A surface that mixes oily side chains with charged ones, spread over helices and loops, poses a chemical problem: a binder must cover the nonpolar parts while finding partners for any polar groups it takes out of water. Here the surface belongs to an ArsR/SmtB family transcription factor from Bacillales, and the binder is a nanobody. Every structure and binding effect below is computed, not measured.

Target sequence: MNENIAKIASLISDTSRATILVHLMDGRAHPATKLAHVAKIKPQTASFHLNKLYEAQIVEVEKHGRHRYYKLTNHELAESLEKLLYIAPCEPIRSFKQAKANKKIQY

Starting nanobody: QVQLVESVGGLVQPGDSLRLSCAASGPTFDYYSYAWFRQVPGKEREFVSHIGVYGTTRYADSVEGRFTISRDSAKRTVYLQMNTLAPEDTAAYYCAAAKQIIENGRVVLLISSWGQGTLVTVSS

Folding the sequences together gives this model.
Amino acid sequence: MNENIAKIASLISDTSRATILVHLMDGRAHPATKLAHVAKIKPQTASFHLNKLYEAQIVEVEKHGRHRYYKLTNHELAESLEKLLYIAPCEPIRSFKQAKANKKIQY
Amino acid sequence: QVQLVESVGGLVQPGDSLRLSCAASGPTFDYYSYAWFRQVPGKEREFVSHIGVYGTTRYADSVEGRFTISRDSAKRTVYLQMNTLAPEDTAAYYCAAAKQIIENGRVVLLISSWGQGTLVTVSS
Repeated sequence: MNENIAKIASLISDTSRATILVHLMDGRAHPATKLAHVAKIKPQTASFHLNKLYEAQIVEVEKHGRHRYYKLTNHELAESLEKLLYIAPCEPIRSFKQAKANKKIQY
Repeated sequence: QVQLVESVGGLVQPGDSLRLSCAASGPTFDYYSYAWFRQVPGKEREFVSHIGVYGTTRYADSVEGRFTISRDSAKRTVYLQMNTLAPEDTAAYYCAAAKQIIENGRVVLLISSWGQGTLVTVSS
């Protein structure tokens, strides 16, 4: 476990890494290409971020052929991130309009 | 895809309690967060409550302290316990399965599916 709280905070403070981590909070393994897409970054940039998370033991990686799948393994961090999401200002509930426009993001 | 079926609502008196349940079908119950919304005729659906994948809860100001959302993974069911009901709580109540995401730097609740709704009437 990383004893430096500032280091852990710095890992989650990057907007791209935060986007990736939130996507991983469903507990499922996701391919690196999907994570790059949802964060709207180049594959090389996503690999950089995922490697930082892997080296910090926040995610694990599974290789399936030439593809890498990443899964969030730090359950305590996931719980903490969820609470942070509720504290941060969020988009007002536009769920009815968002549900109709939900075609942008497919699971 | 998850399908959602709300319990039968009811007609109650001011001050009464009522518990709504929302049964989720399919194998993915644990992957979603869940929310309750309500709609008064002539108005847009409004947020009532949300429970995250890891159990963090949030409530609209108008119901905080009176309503409690919970989830039970073994039963694949989400609950809304409504206490101290008032006529202003009269509405059609909808459960929703959702995913929290970050879009343009903001937290967004992306709705995946809705229940069909159930009517709760609090008579004056």

Numbering runs sequentially along each chain, not by an antibody scheme. Each trial makes replacements in the nanobody and is compared with the working design, the best so far.

Q: What do Y to E at position 31 and L to S at position 109 do to predicted affinity?

A: They leave it about unchanged. In CDR1, binder E31 rests against target R28 as the tyrosine did. In CDR3, L109 only grazes target I93, and serine finds no lasting partner, so little seems to be at stake. The starting sequence remains the working design.

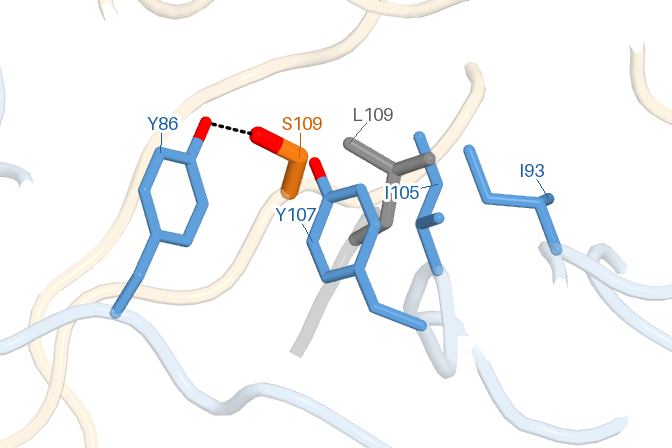
L to S at position 109 near target Y86, I93, I105 and Y107, with the old side chain gray, the new one orange and target residues blue. These views use one predicted model apiece and draw its polar contacts as dashes; the text counts only contacts that most of the models share.

Q: Would Y to E at position 54 with L to F at position 109 make a stronger or a weaker candidate?

A: Far weaker, by prediction, with no reliable binding arrangement. Binder Y54, in CDR2, normally lies against target M25, H75, A78, E79 and E82 and hydrogen bonds to the M25 backbone. Glutamate plausibly loses that packing and repels the nearby acids, though the phenylalanine may share the blame. The pair is dropped.

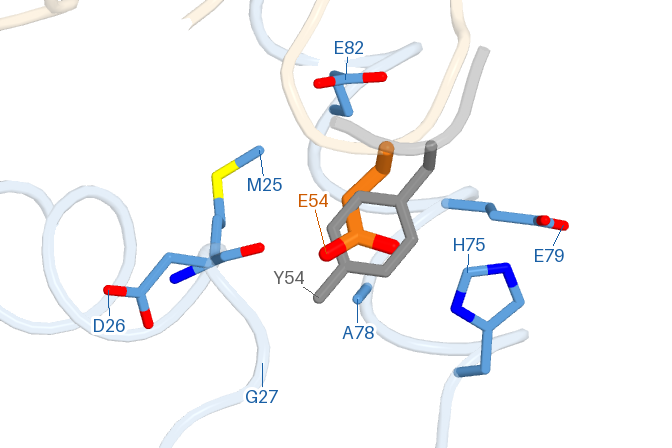
Y to E at position 54, with target M25, H75, A78, E79 and E82.

Q: Do Y to R at position 54 and L to M at position 110 weaken or strengthen the modelled grip?

A: Neither, essentially. Binder R54 keeps the bond to the target's M25 backbone, adds one to H75 and lies along A78, E79 and E82. A long, positive hydrogen bond donor seems to suit this acidic patch. Position 110 trades contact with target N102 for a faint touch on A99. Neither is kept.

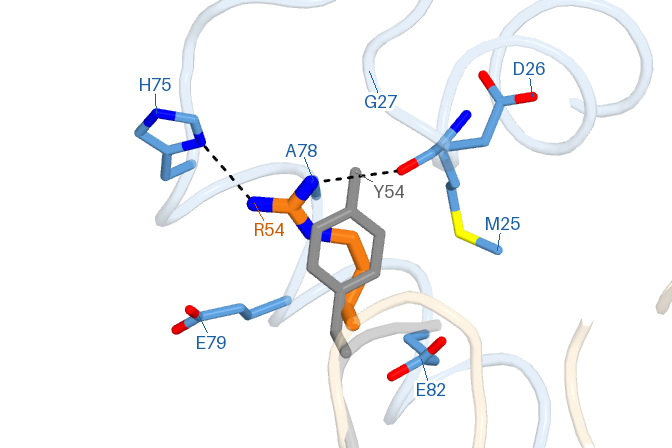
Y to R at position 54, with target M25, H75, A78, E79 and E82.

Q: Tell me what I to S at position 102 does to predicted affinity.

A: It leaves it about level. Binder I102, in CDR3, covers target A18, T19 and V22, while the smaller serine reaches only V22. The binder shifts and its Q100 gains a hydrogen bond to target Y86, which may offset the losses. Isoleucine stays.

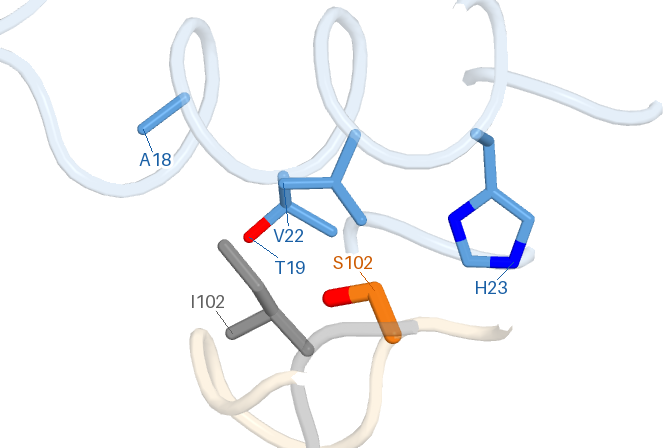
I to S at position 102, with target A18, T19, V22 and H23.

Q: Would Y to R at position 54 with T to V at position 57 be a stronger or a weaker candidate?

A: Neither; it seems equivalent in the model. Arginine again bonds to target H75 and the M25 backbone, supporting it as a stand-in for tyrosine. Binder position 57 has no persistent contact with either side chain. The working design is unchanged.

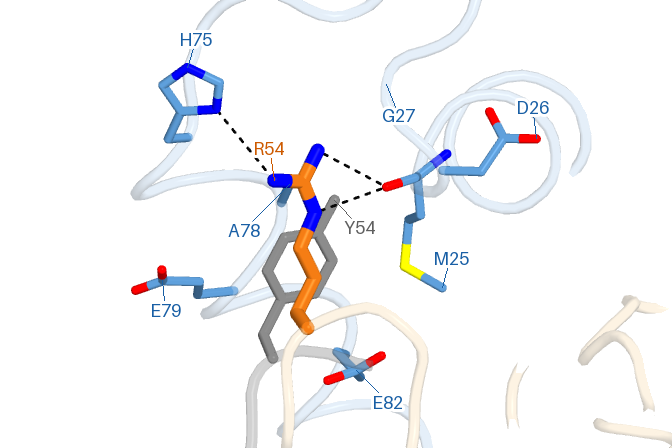
Y to R at position 54, among target M25, H75, A78, E79 and E82.

Q: Does R to H at position 58 loosen or tighten the predicted grip?

A: Neither, to speak of. Binder R58, in CDR2, leans on target Y86 and bonds to its backbone. Histidine gives up that bond but still touches Y86 and now reaches I93, so the bond appears dispensable. Arginine is retained.

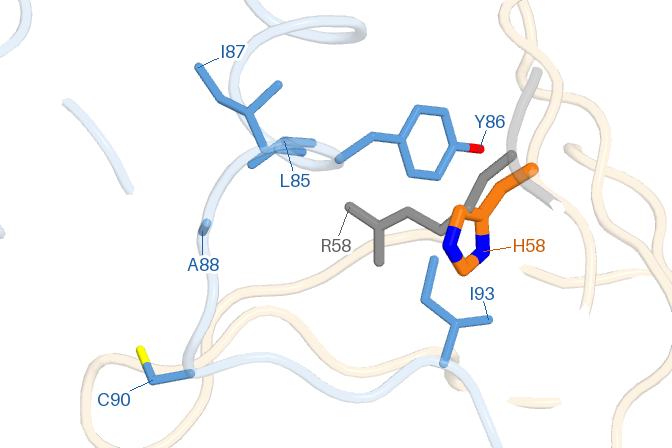
R to H at position 58, with target L85, Y86, C90 and I93.

Q: What does G to S at position 55 do to computed affinity?

A: It leaves it much the same. Binder position 55 bonds to target E82 through its backbone, which serine can do as well as glycine. Contacts gained elsewhere as the binder shifts bring no clear benefit, and glycine stays.

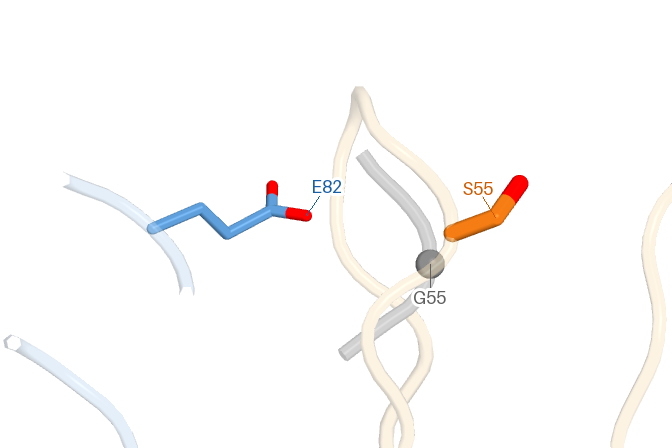
G to S at position 55, beside target E82.

Q: Would V to R at position 107 with L to D at position 110 give a stronger or a weaker candidate?

A: Stronger, the prediction says. Binder V107 touches target L85 and C90 and shares a backbone bond with E91. Arginine gives up that bond but spans target L85, Y86, C90 and Y107, bonding to the backbones of A88 and Y107. Its long stem and polar tip plausibly suit a hydrophobic patch edged with backbone oxygens.

Binder position 110 moves from target N102 to K104, where aspartate's charge is complementary, although no salt bridge appears. The credit cannot be divided, and both replacements enter the working design.

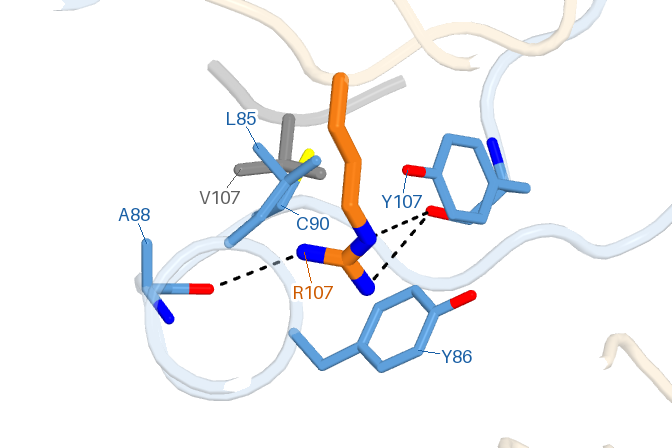
V to R at position 107, with target L85, Y86, A88, C90 and Y107.

Q: Do G to P at position 55 and T to V at position 56 weaken or strengthen the modelled grip?

A: Neither; it holds about steady. Proline has no backbone NH and loses the bond to target E82. Valine loses threonine's side-chain bond to E82 but keeps the backbone bond and still rests on target E82, K83 and Y86. The remaining bonds may be enough. Neither is adopted.

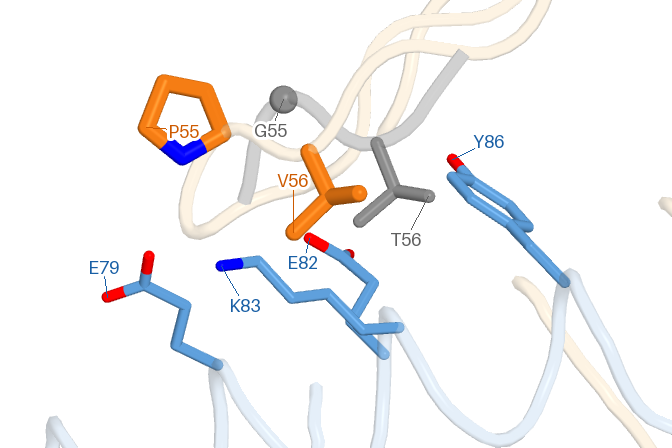
G to P at position 55 and T to V at position 56, with target E79, E82, K83 and Y86.

Q: Tell me what R to Y at position 58 and R to Y at position 107 do to predicted affinity.

A: They leave it about unchanged. Both new rings lie against target Y86 and Y107. The tyrosine at binder position 107 also keeps contact with L85 and bonds to Y86, perhaps making up for arginine's lost backbone bonds. Both arginines remain.

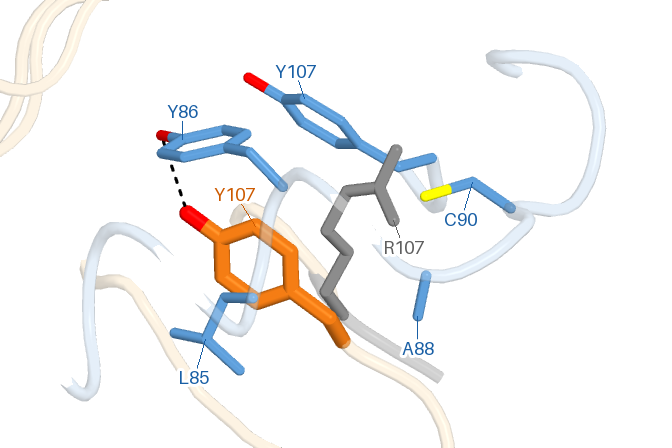
R to Y at position 107, with target L85, Y86, A88, C90 and Y107.

Q: Would R to E at position 106 with I to F at position 111 be a stronger or a weaker candidate?

A: Much weaker, it seems: the model finds no dependable complex. In the working design, binder R106 forms a salt bridge with target E91, and binder I111 sits against target K103 and I105, with a backbone bond to K103. Charge reversal could repel E91, or the ring could crowd the target's C-terminal tail. Both are discarded.

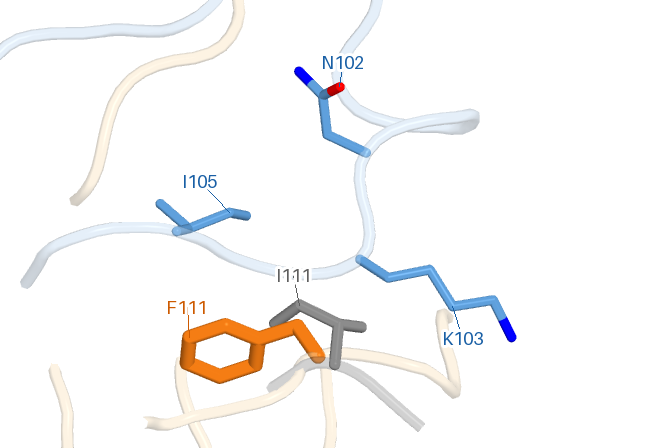
I to F at position 111, laid onto the earlier design's pose, with target N102, K103 and I105.

Q: Do R to M at position 106 and L to G at position 109 weaken or strengthen the predicted grip?

A: They weaken it greatly. Methionine cannot form the salt bridge to target E91. Binder L109, which in this working design touches target Y107 and pairs backbones with I105, loses both contacts as glycine. A more flexible CDR3 may hold the tail poorly, but either replacement could be responsible, and neither is kept.

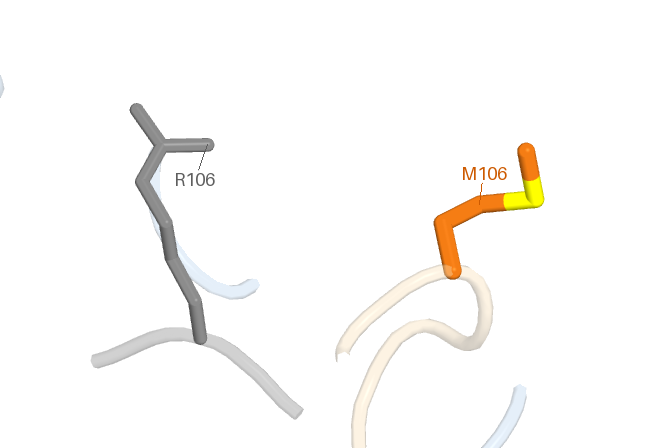
R to M at position 106, with the old binder laid onto the new pose and no target residue drawn.

Q: What do V to N at position 53 and R to L at position 107 do to computed affinity?

A: They leave it roughly level. Binder position 53, in CDR2, keeps its backbone bond to target E82. Leucine at 107 retains only the Y86 contact from arginine's broad set. That loss is either tolerated or masked by the other replacement. The working design stands.

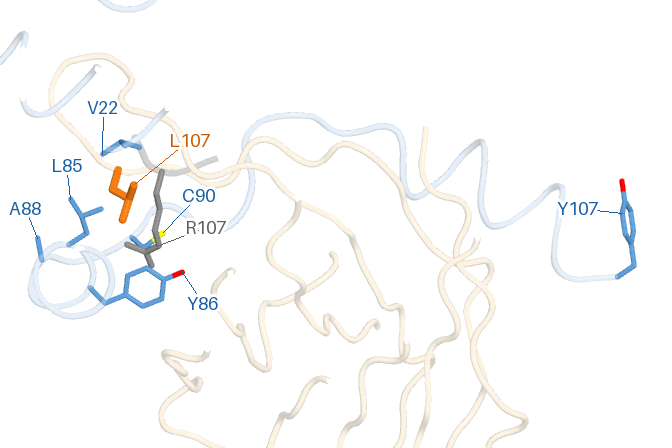
R to L at position 107, with target L85, Y86, A88, C90 and Y107.

Q: Would R to V at position 58 with I to L at position 102 make a stronger or a weaker candidate?

A: Stronger, according to the model. Valine keeps the contact with target Y86 using a compact, uncharged side chain. Binder I102 here touches only target V22 and L85, whereas leucine also reaches A18 and T19, suggesting that its branching fits this mostly nonpolar patch better. Binder Q100 also gains a bond to target E82. Neither replacement is isolated, and both are carried forward.

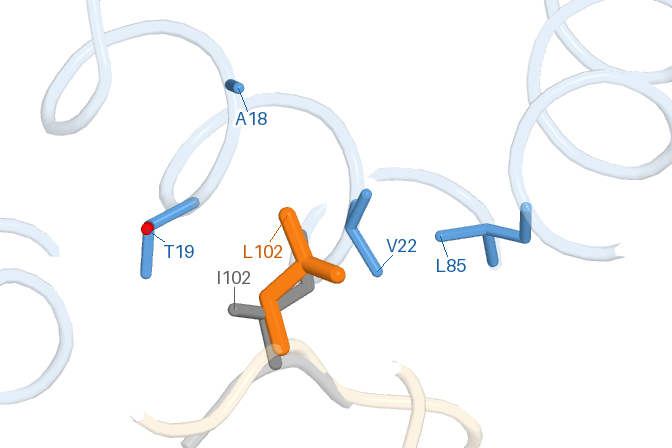
I to L at position 102, with target A18, T19, V22 and L85.

Q: Does V to N at position 53, by itself, weaken or strengthen the predicted grip?

A: It strengthens it. The direct contact, a backbone bond to target E82, is unchanged and does not explain the gain. The effect may be indirect: binder Q100 regains a bond to target Y107, and binder K99 no longer sits close to the like-charged target R28. Asparagine joins the working design.

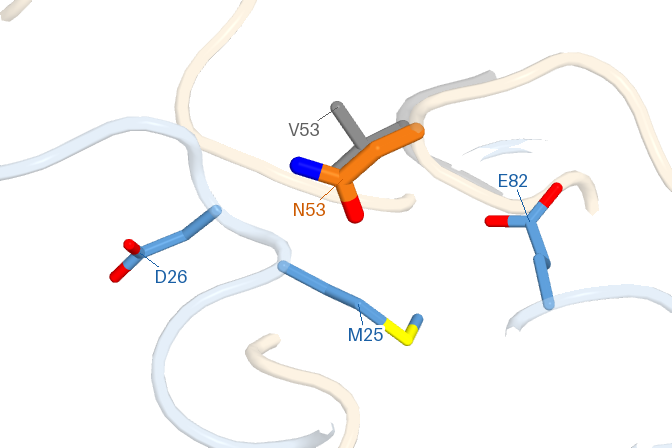
V to N at position 53, with target M25, D26 and E82.

Q: Tell me what Y to H at position 54 and L to V at position 109 do to predicted affinity.

A: They lower it sharply. Histidine keeps the bonds to the target's M25 backbone and to E82, but no longer packs against M25 or H75. Valine leaves target I105 and Y107 for I93 and a backbone bond with R94, suggesting a rearranged tail. Either change could cause the drop, and both are set aside.

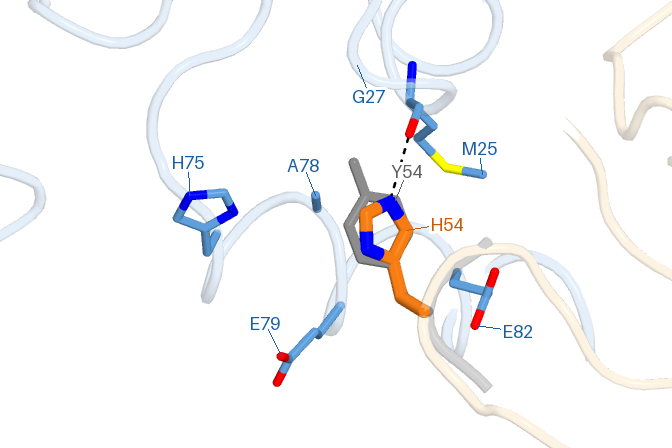
Y to H at position 54, with target M25, H75, A78, E79 and E82.

The best design overall carries V to N at position 53, R to V at 58, I to L at 102, V to R at 107 and L to D at 110. It is predicted to bind far better than the start, with a confidently modelled interface.

Final nanobody: QVQLVESVGGLVQPGDSLRLSCAASGPTFDYYSYAWFRQVPGKEREFVSHIGNYGTTVYADSVEGRFTISRDSAKRTVYLQMNTLAPEDTAAYYCAAAKQILENGRRVLDISSWGQGTLVTVSS

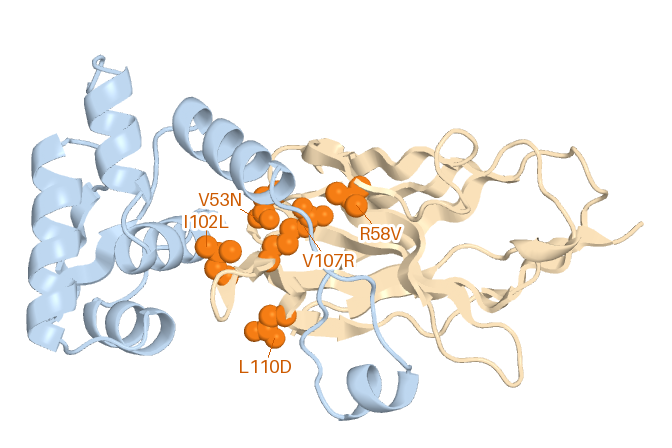
The final complex, with the target pale blue, the binder pale orange and side chains that differ from the start as orange spheres.

What does this target want from a binder? On the helix bearing target E82 and Y86, the predictions favor backbone hydrogen bonds from binder positions 53 to 56, with asparagine at 53. They favor a large hydrogen bond donor at 54, tyrosine or arginine. Position 58 accepts varied side chains that touch target Y86.

In CDR3, the favored combination has leucine at 102 over target A18, T19, V22 and L85, and arginine at 107 beside target L85, Y86 and C90, though tyrosine or leucine at 107 is tolerated in paired replacements. Binder L109, D110 and I111 lie along the target's tail, offering nonpolar side chains to Y107 and I105 and an acid near K104.

The predictions argue for caution with glutamate or histidine at 54, loss of arginine at 106, phenylalanine at 111, and phenylalanine, glycine or valine at 109. Each appears only in a pair of replacements, so these are suspects rather than established causes.